Researcher: This site on TrmB, a sugar-specific transcriptional regulator from Paracoccus, mixes hydrophobic helical surface with charged side chains and loops. A binder has to cover the greasy parts without leaving polar groups buried and unpaired.

The target sequence is: MIVKDITIPDDRIDRFILDLLTALDETQISMTEIRVYLVLSQSSLPLSLSEIARRINRDRKMARTIIDKMRESGFVANERDGISLTQESEDERQRLNGLVADALGASVGTRKRSSGPGPAE

The starting minibinder is: SKEEIKEQIMELEDRGIVMKQVAEMVLSDFLAEFPEISEESRKKMRERLDEYLDIYEKEIQKQIEYLKKELAKL

Backbone model:
């Protein structure tokens, strides 16, 4: 059922990659916080501070500083068995993923964006 | 100060690691969401990403080397 015959033009590939790297480079979230987010998003269970520190290759003190900052920002919460991502962090991730997919899908011409009035945001 | 320069070097090192990991992950997630994209285009997108990440890493290393020279003056 999956048809693998869409070819993306080179200039669209370059634009996508440059836009991606530019957006990451301009993010206001620290790069180390993004590493923690990735570790937590890939885990089905809350993780201890020690486990997070090990997975991001940082000492426990630095990991604690990062986690405290992320908790203050609302992205993580203490659970009974460790640290996990909040629903707000998951909602924001899904919103951004949708915007990226719609933009890139429009570039490849295989997936229509909403073609009526754009969503008011 | 020496401490500010050392922190800037550490920040640049983190930036290089995160940029590579996140960019590769986002591209993989995008390609998984669009299975109709040809294998040739998938390969080309990954090759382009690697080329741009190499340039980005080289720019980071130039900045780190500059900061290390400034640190040695202090």
């Amino acid at each position: 059922m999956i048809v693998k015959d869409i070819t993306i033009p080179d200039d669209r590939i370059d634009r996508f990659i440059l836009d991606l790297l530019t957006a990451l480079d301009e993010t206001q979230i620290s790069m180390t916080e993004i590493r923690v987010y990735l570790v937590l998003s890939q885990s089905s269970l809350p993780l201890s501070l020690s486990e997070i520190a090990r997975r991001i290759n940082r000492d426990r003190k630095m990991a604690r500083t990062i986690i405290d900052k992320m908790r203050e920002s609302g992205f993580v919460a203490n659970e009974r068995d460790g640290i996990s991502l909040t629903q707000e962090s998951e909602d924001e991730r899904q919103r951004l993923n949708g915007l990226v997919a719609d933009a890139l899908g429009a570039s490849v011409g295989t997936r229509k964006r909403s073609s009526g009035p754009g969503p008011a945001e | 100060s020496k401490e500010e320069i050392k922190e800037q070097i550490m920040e640049l090192e983190d930036r290089g690691i995160v940029m590579k990991q996140v960019a590769e992950m986002v591209l993989s997630d995008f390609l998984a969401e669009f299975p109709e994209i040809s294998e040739e285009s998938r390969k080309k997108m990954r090759e382009r990403l690697d080329e741009y990440l190499d340039i980005y890493e080289k720019e980071i290393q130039k900045q780190i080397e500059y900061l290390k020279k400034e640190l040695a003056k202090l």

Modeller: Every structure and binding effect discussed here is inferred by computation, not observed. Each mutant is built on the running best and compared with it. Substitutions always refer to the binder.

Researcher: What does V18I do? V18, in the binder's first helix, packs against target M31, I34 and R35.

Modeller: It ranks lower, so the starting design stays. Isoleucine keeps only M31, suggesting that even an extra methyl group disturbs the fit.

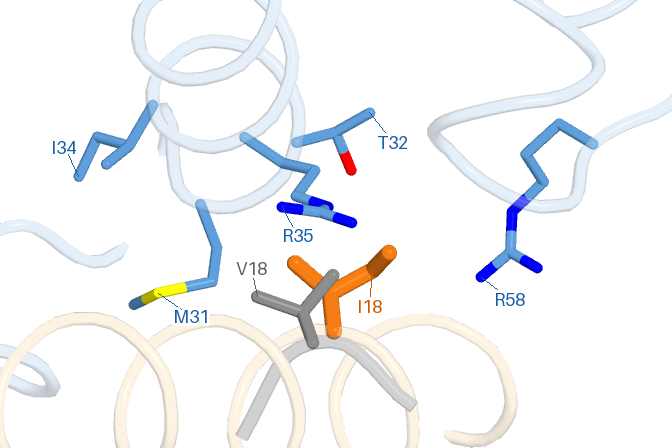
V18I beside target M31, I34 and R35, with the old side chain gray, the new one orange and target residues blue. Throughout, dashed lines are the polar contacts of just the one model drawn; only those that persist from model to model count as bonds in the text.

Researcher: And I17Y, next door? I17 lies against target R35.

Modeller: The prediction is essentially level, and tyrosine is not kept. It still rests on R35, and new contacts elsewhere, including binder F34 with target T110, bring no net gain.

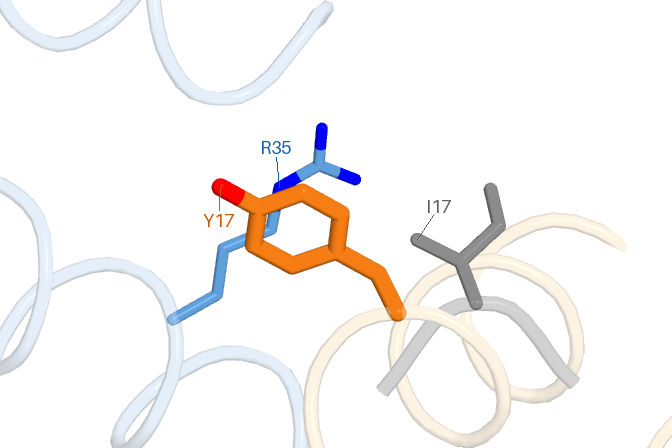
I17Y with target R35.

Researcher: What about E36L+E39P+S41D+Y52F? In the binder's loop, E36 pairs backbones with target I6. In its second helix, E39 has no steady partner, S41 hydrogen-bonds to the backbone of target I8, and Y52 touches target D14, I17 and L18.

Modeller: That comes out behind in the prediction and is dropped. No reliable bound arrangement emerges, so the contacts cannot explain it. Losing the serine hydroxyl could matter, but no substitution is isolated.

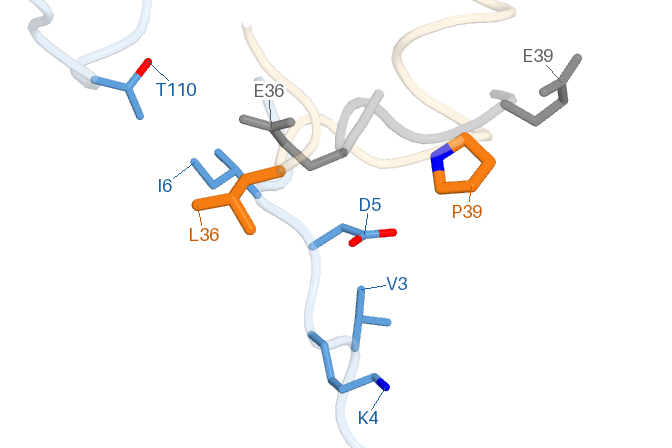
E36L and E39P near target K4, D5 and I6.

Researcher: How does V22G fare? V22, in the first helix, sits against target L24.

Modeller: Predicted affinity is much higher, and this becomes the running best. Glycine only grazes target L24 and L38, while binder M25, F34 and Y52 gain contacts with target R93, V108 and L21, respectively. Glycine usually destabilizes a helix, but removing the side chain may let this one settle closer.

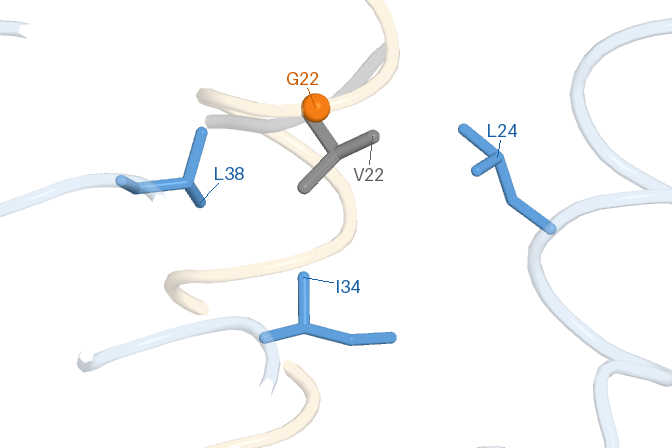
V22G facing target L24, I34 and L38.

Researcher: Consider Q21K+E33K+E36R+E39D. Binder Q21 hydrogen-bonds to target Q42, E33 forms a salt bridge with target R111, E36 holds target I6, and E39 has no steady contact.

Modeller: The modelled interface deteriorates sharply, and the set is discarded. Binder R36 and D39 form salt bridges with target D5 and K4, but the lysines hardly touch the target, and the Q42 and R111 interactions vanish. The new charge pairs apparently cannot offset the losses, though the blame cannot be apportioned.

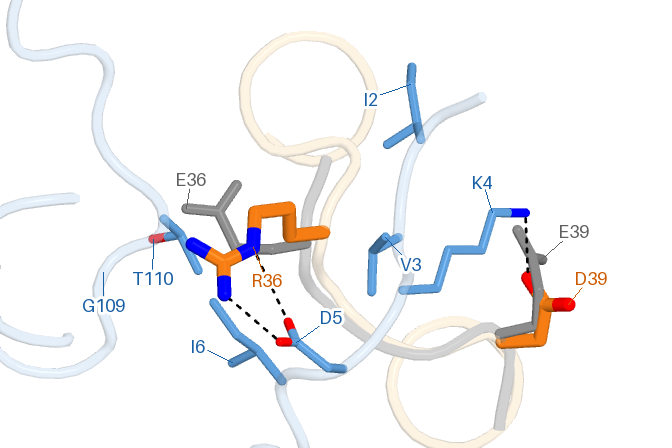
E36R and E39D alongside target K4, D5 and I6.

Researcher: What happens with D29N? D29, in the first helix, makes a salt bridge with target R93 and a hydrogen bond with target N97.

Modeller: It underperforms badly in silico and is not kept. Asparagine barely reaches either partner, and binder M25 also loses R93. Since the side chain is nearly the same size, the missing negative charge is the likely cause.

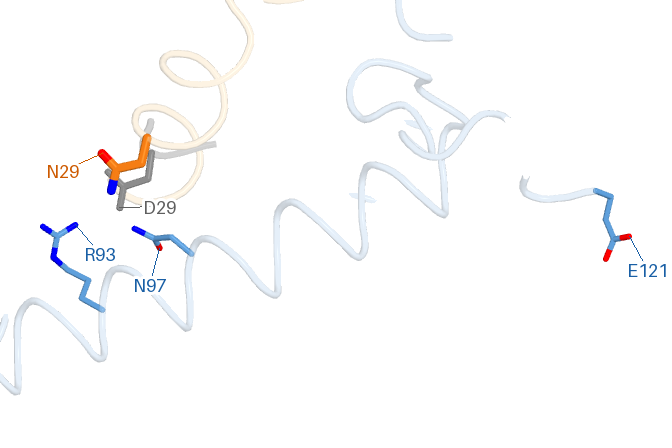
D29N with target R93 and N97.

Researcher: And D14T+D29V+K44I+Y56V? Binder D14 hydrogen-bonds to target T32 and pairs with target R35 and R58, while D29 engages R93 and N97. In the second helix, K44 pairs with target D10, and Y56 hydrogen-bonds to target D25.

Modeller: This ranks far lower, leaving the running best unchanged. The replacements at 14, 29 and 44 keep some packing but no salt bridges, and the valine at 56 has no steady contact. Packing seems a poor substitute for these polar partnerships, although losing D29 might account for much of the drop.

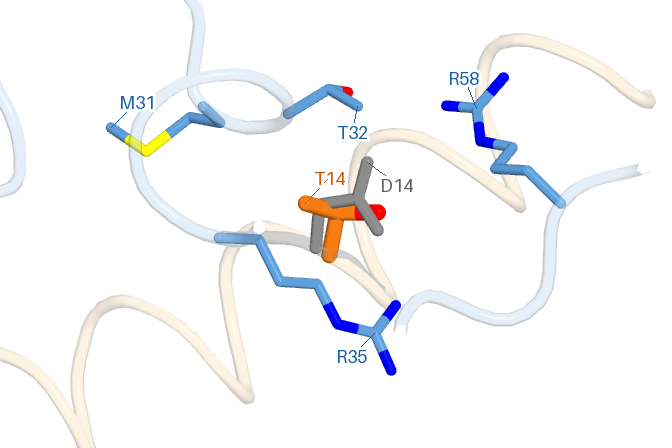
D14T among target M31, T32, R35 and R58.

Researcher: What of D29Q+F30V+E33H+K44N? Binder F30 packs on target F16 and A101, while D29, E33 and K44 pair with target R93, R111 and D10, respectively.

Modeller: It comes out far behind in the prediction and is set aside. Binder Q29 keeps the hydrogen bond to target N97, and V30 adds contact with target V100 and L104, but those salt bridges all disappear. Their loss plausibly outweighs the added packing; the valine's own effect is unknown.

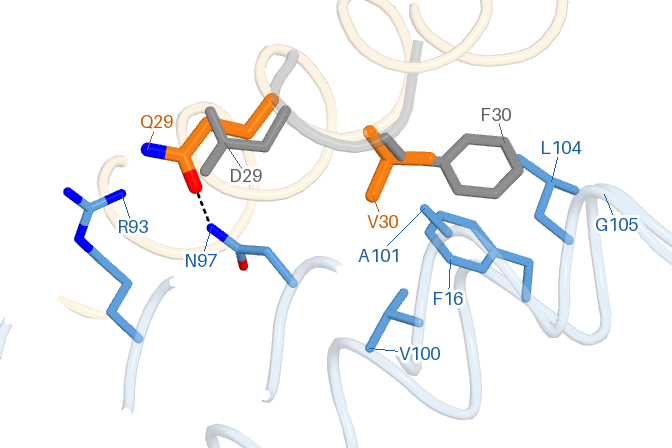
F30V and D29Q near target F16, R93, N97 and A101.

Researcher: How about E36D? The loop glutamate packs on target I6 and hydrogen-bonds to it, backbone to backbone.

Modeller: The ranking hardly moves, so glutamate stays. Aspartate keeps those contacts and adds a backbone bond to target D5. The pairing uses main-chain atoms, which may explain why shortening the side chain matters little.

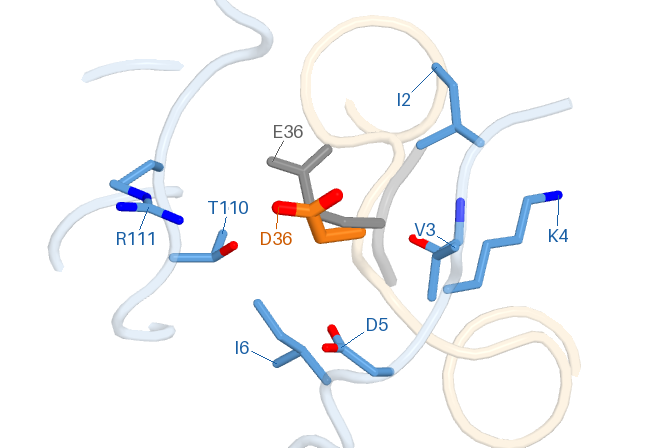
E36D beside target D5 and I6.

Researcher: What does I17V give? The isoleucine's partner is still target R35.

Modeller: It outperforms the running best in silico and replaces it. Valine keeps R35, and binder D14 now packs against that arginine as well as pairing with it. Trimming the side chain may help D14 settle, but the much larger tyrosine was tolerated, so simple crowding is an incomplete explanation.

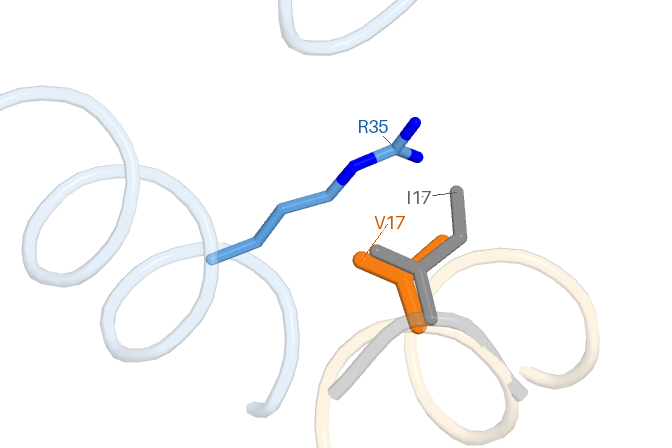
I17V against target R35.

Researcher: And Q21E+A23S+E24Q+V26I, all in the first helix? Binder Q21 hydrogen-bonds to target Q42, A23 and V26 touch target L20, and E24 has no steady partner.

Modeller: The modelled interface improves, and the whole set joins the running best. Binder E21 keeps Q42, I26 keeps L20, S23 only brushes the target, and Q24 remains free. Binder V18 gains target L24, hinting at a subtly better seating, but no single substitution can take the credit.

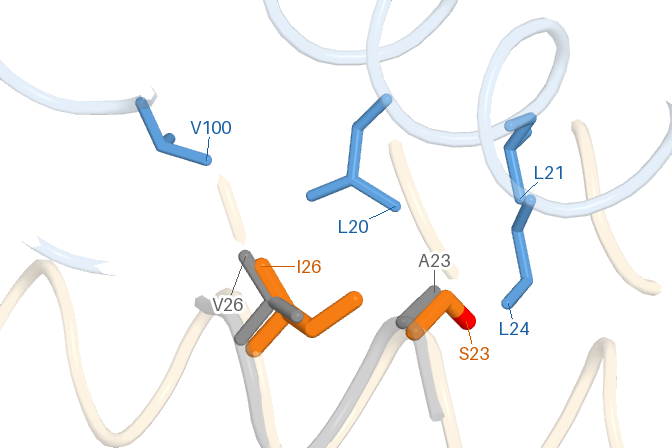
A23S and V26I near target L20, L21 and L24.

Researcher: What about V18F? That valine now contacts target L24, M31, I34 and R35.

Modeller: Predicted affinity is much lower, and valine stays. The complex has no dependable pose from which to read contacts. Given the isoleucine result, the ring is probably too bulky for this recess.

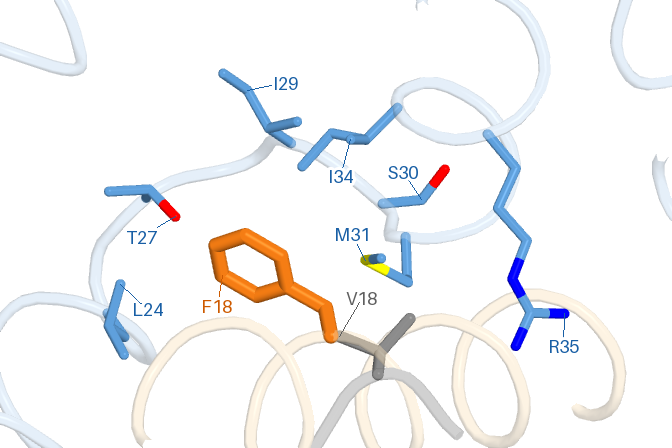
V18F with target L24, M31, I34 and R35.

Researcher: Take D29N+F30Y+E36K+M45F. Binder D29 engages target R93 and N97, and F30 packs on target F16, A101 and L104. E36 pairs with the backbone of target D5 and I6, and M45, in the second helix, covers target I8, I13 and F16.

Modeller: The mutant ranks lower and is not carried forward. Both new aromatics keep their predecessors' partners, with binder F45 adding target I17, and K36 retains the backbone bond to I6. Binder N29 again barely meets R93 or N97, and E21 loses target Q42. D29N is the leading suspect, having hurt on its own.

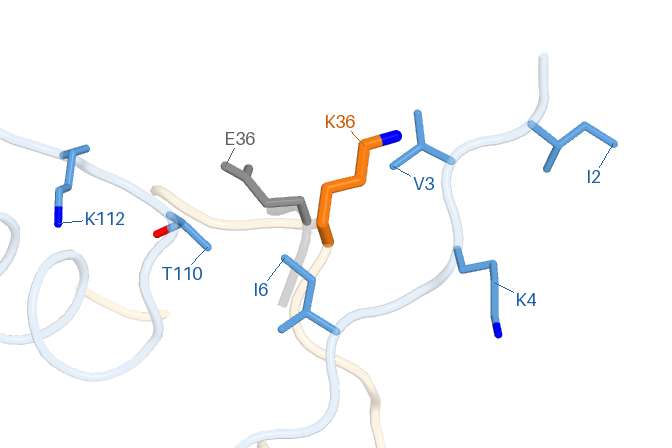
E36K near target V3, K4 and I6.

Researcher: How does M25P do? M25, in the first helix, lies across target Y37, L38 and R93.

Modeller: It underperforms in silico, so methionine remains. Proline makes no steady contact, and binder Y52 loses target L21. The likely costs are the missing long side chain and a distorted helix, since proline cannot donate a backbone hydrogen bond.

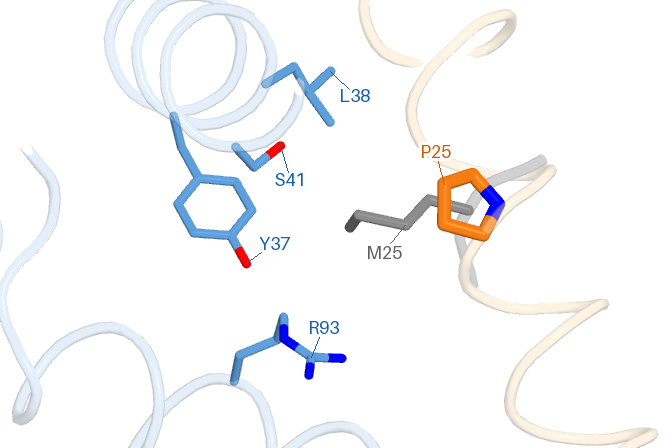
M25P opposite target Y37, L38 and R93.

Researcher: And V18E, where valine sits among target L24, M31, I34 and R35?

Modeller: The modelled interface deteriorates severely, and the substitution is rejected. Glutamate touches only target T32 and forms no salt bridge with R35, while binder M10 loses target R58 and M62. A longer, charged side chain seems unsuited to this tight, mostly hydrophobic spot.

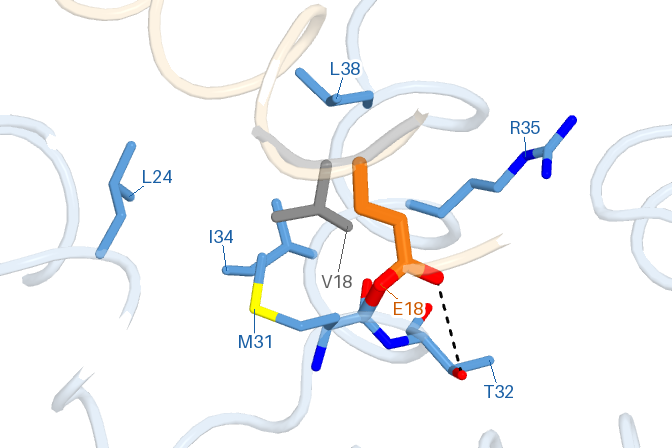
V18E among target M31, T32, I34 and R35.

Researcher: What about D14E+E21Q+G22V+S23A? Binder D14 engages target T32, R35 and R58, E21 hydrogen-bonds to target Q42, and G22 and S23 just skim the surface around target L24.

Modeller: It falls far behind in the prediction and is not adopted. Binder E14 keeps T32 and R58 but loses R35, and Q21 gives up Q42. Binder V22 packs on target L24, I34 and L38, yet V18 loses L24 and M25 loses R93. That fits valine propping the helix away, although the other substitutions may contribute.

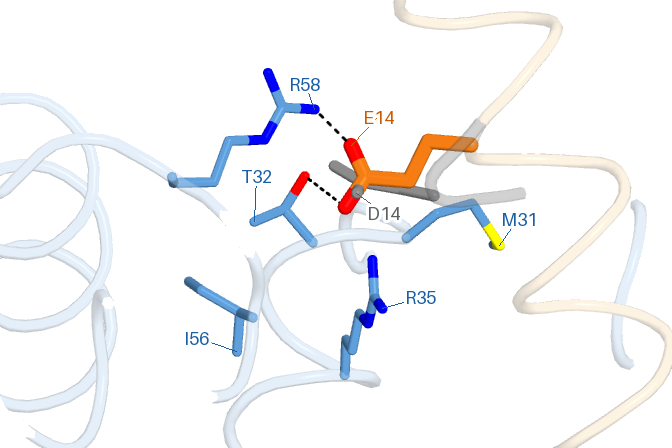
D14E with target T32, R35 and R58.

Researcher: Which design is best overall?

Modeller: The one carrying I17V+Q21E+V22G+A23S+E24Q+V26I. It ranks far above the start, with a confidently predicted interface.

Its sequence is: SKEEIKEQIMELEDRGVVMKEGSQMILSDFLAEFPEISEESRKKMRERLDEYLDIYEKEIQKQIEYLKKELAKL

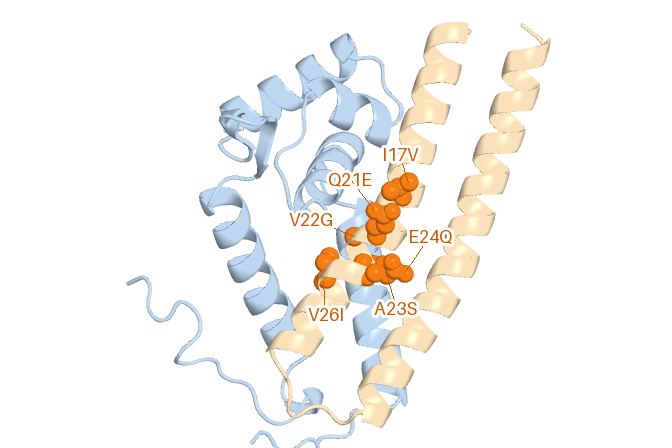
The final complex, with the target pale blue, the binder pale orange and side chains that differ from the start as orange spheres.

Researcher: So what does this target want from a binder?

Modeller: The predictions favor a closely fitted first helix: glycine at 22, valine at 17 against target R35, and valine at 18 against target L24, M31 and I34. They favor aspartate at 29 for target R93 and N97, and methionine over proline at 25. Aspartate at 14, pairing with target R35 and R58, also looks worth keeping, though it changes only alongside other substitutions.

Binder M19, I26, F30, M45, L49 and Y52 cover the hydrophobic surface running from target I13 to L24. The binder's loop pairs with the backbone of target I6, accepting either acid at 36, while binder R15, K44 and R48 meet target D25, D10 and D14. These roles rest mainly on modelled contacts.

The predictions argue against bulk or charge at 18, restoring valine at 22, neutralizing 29, and trading salt bridges for extra packing.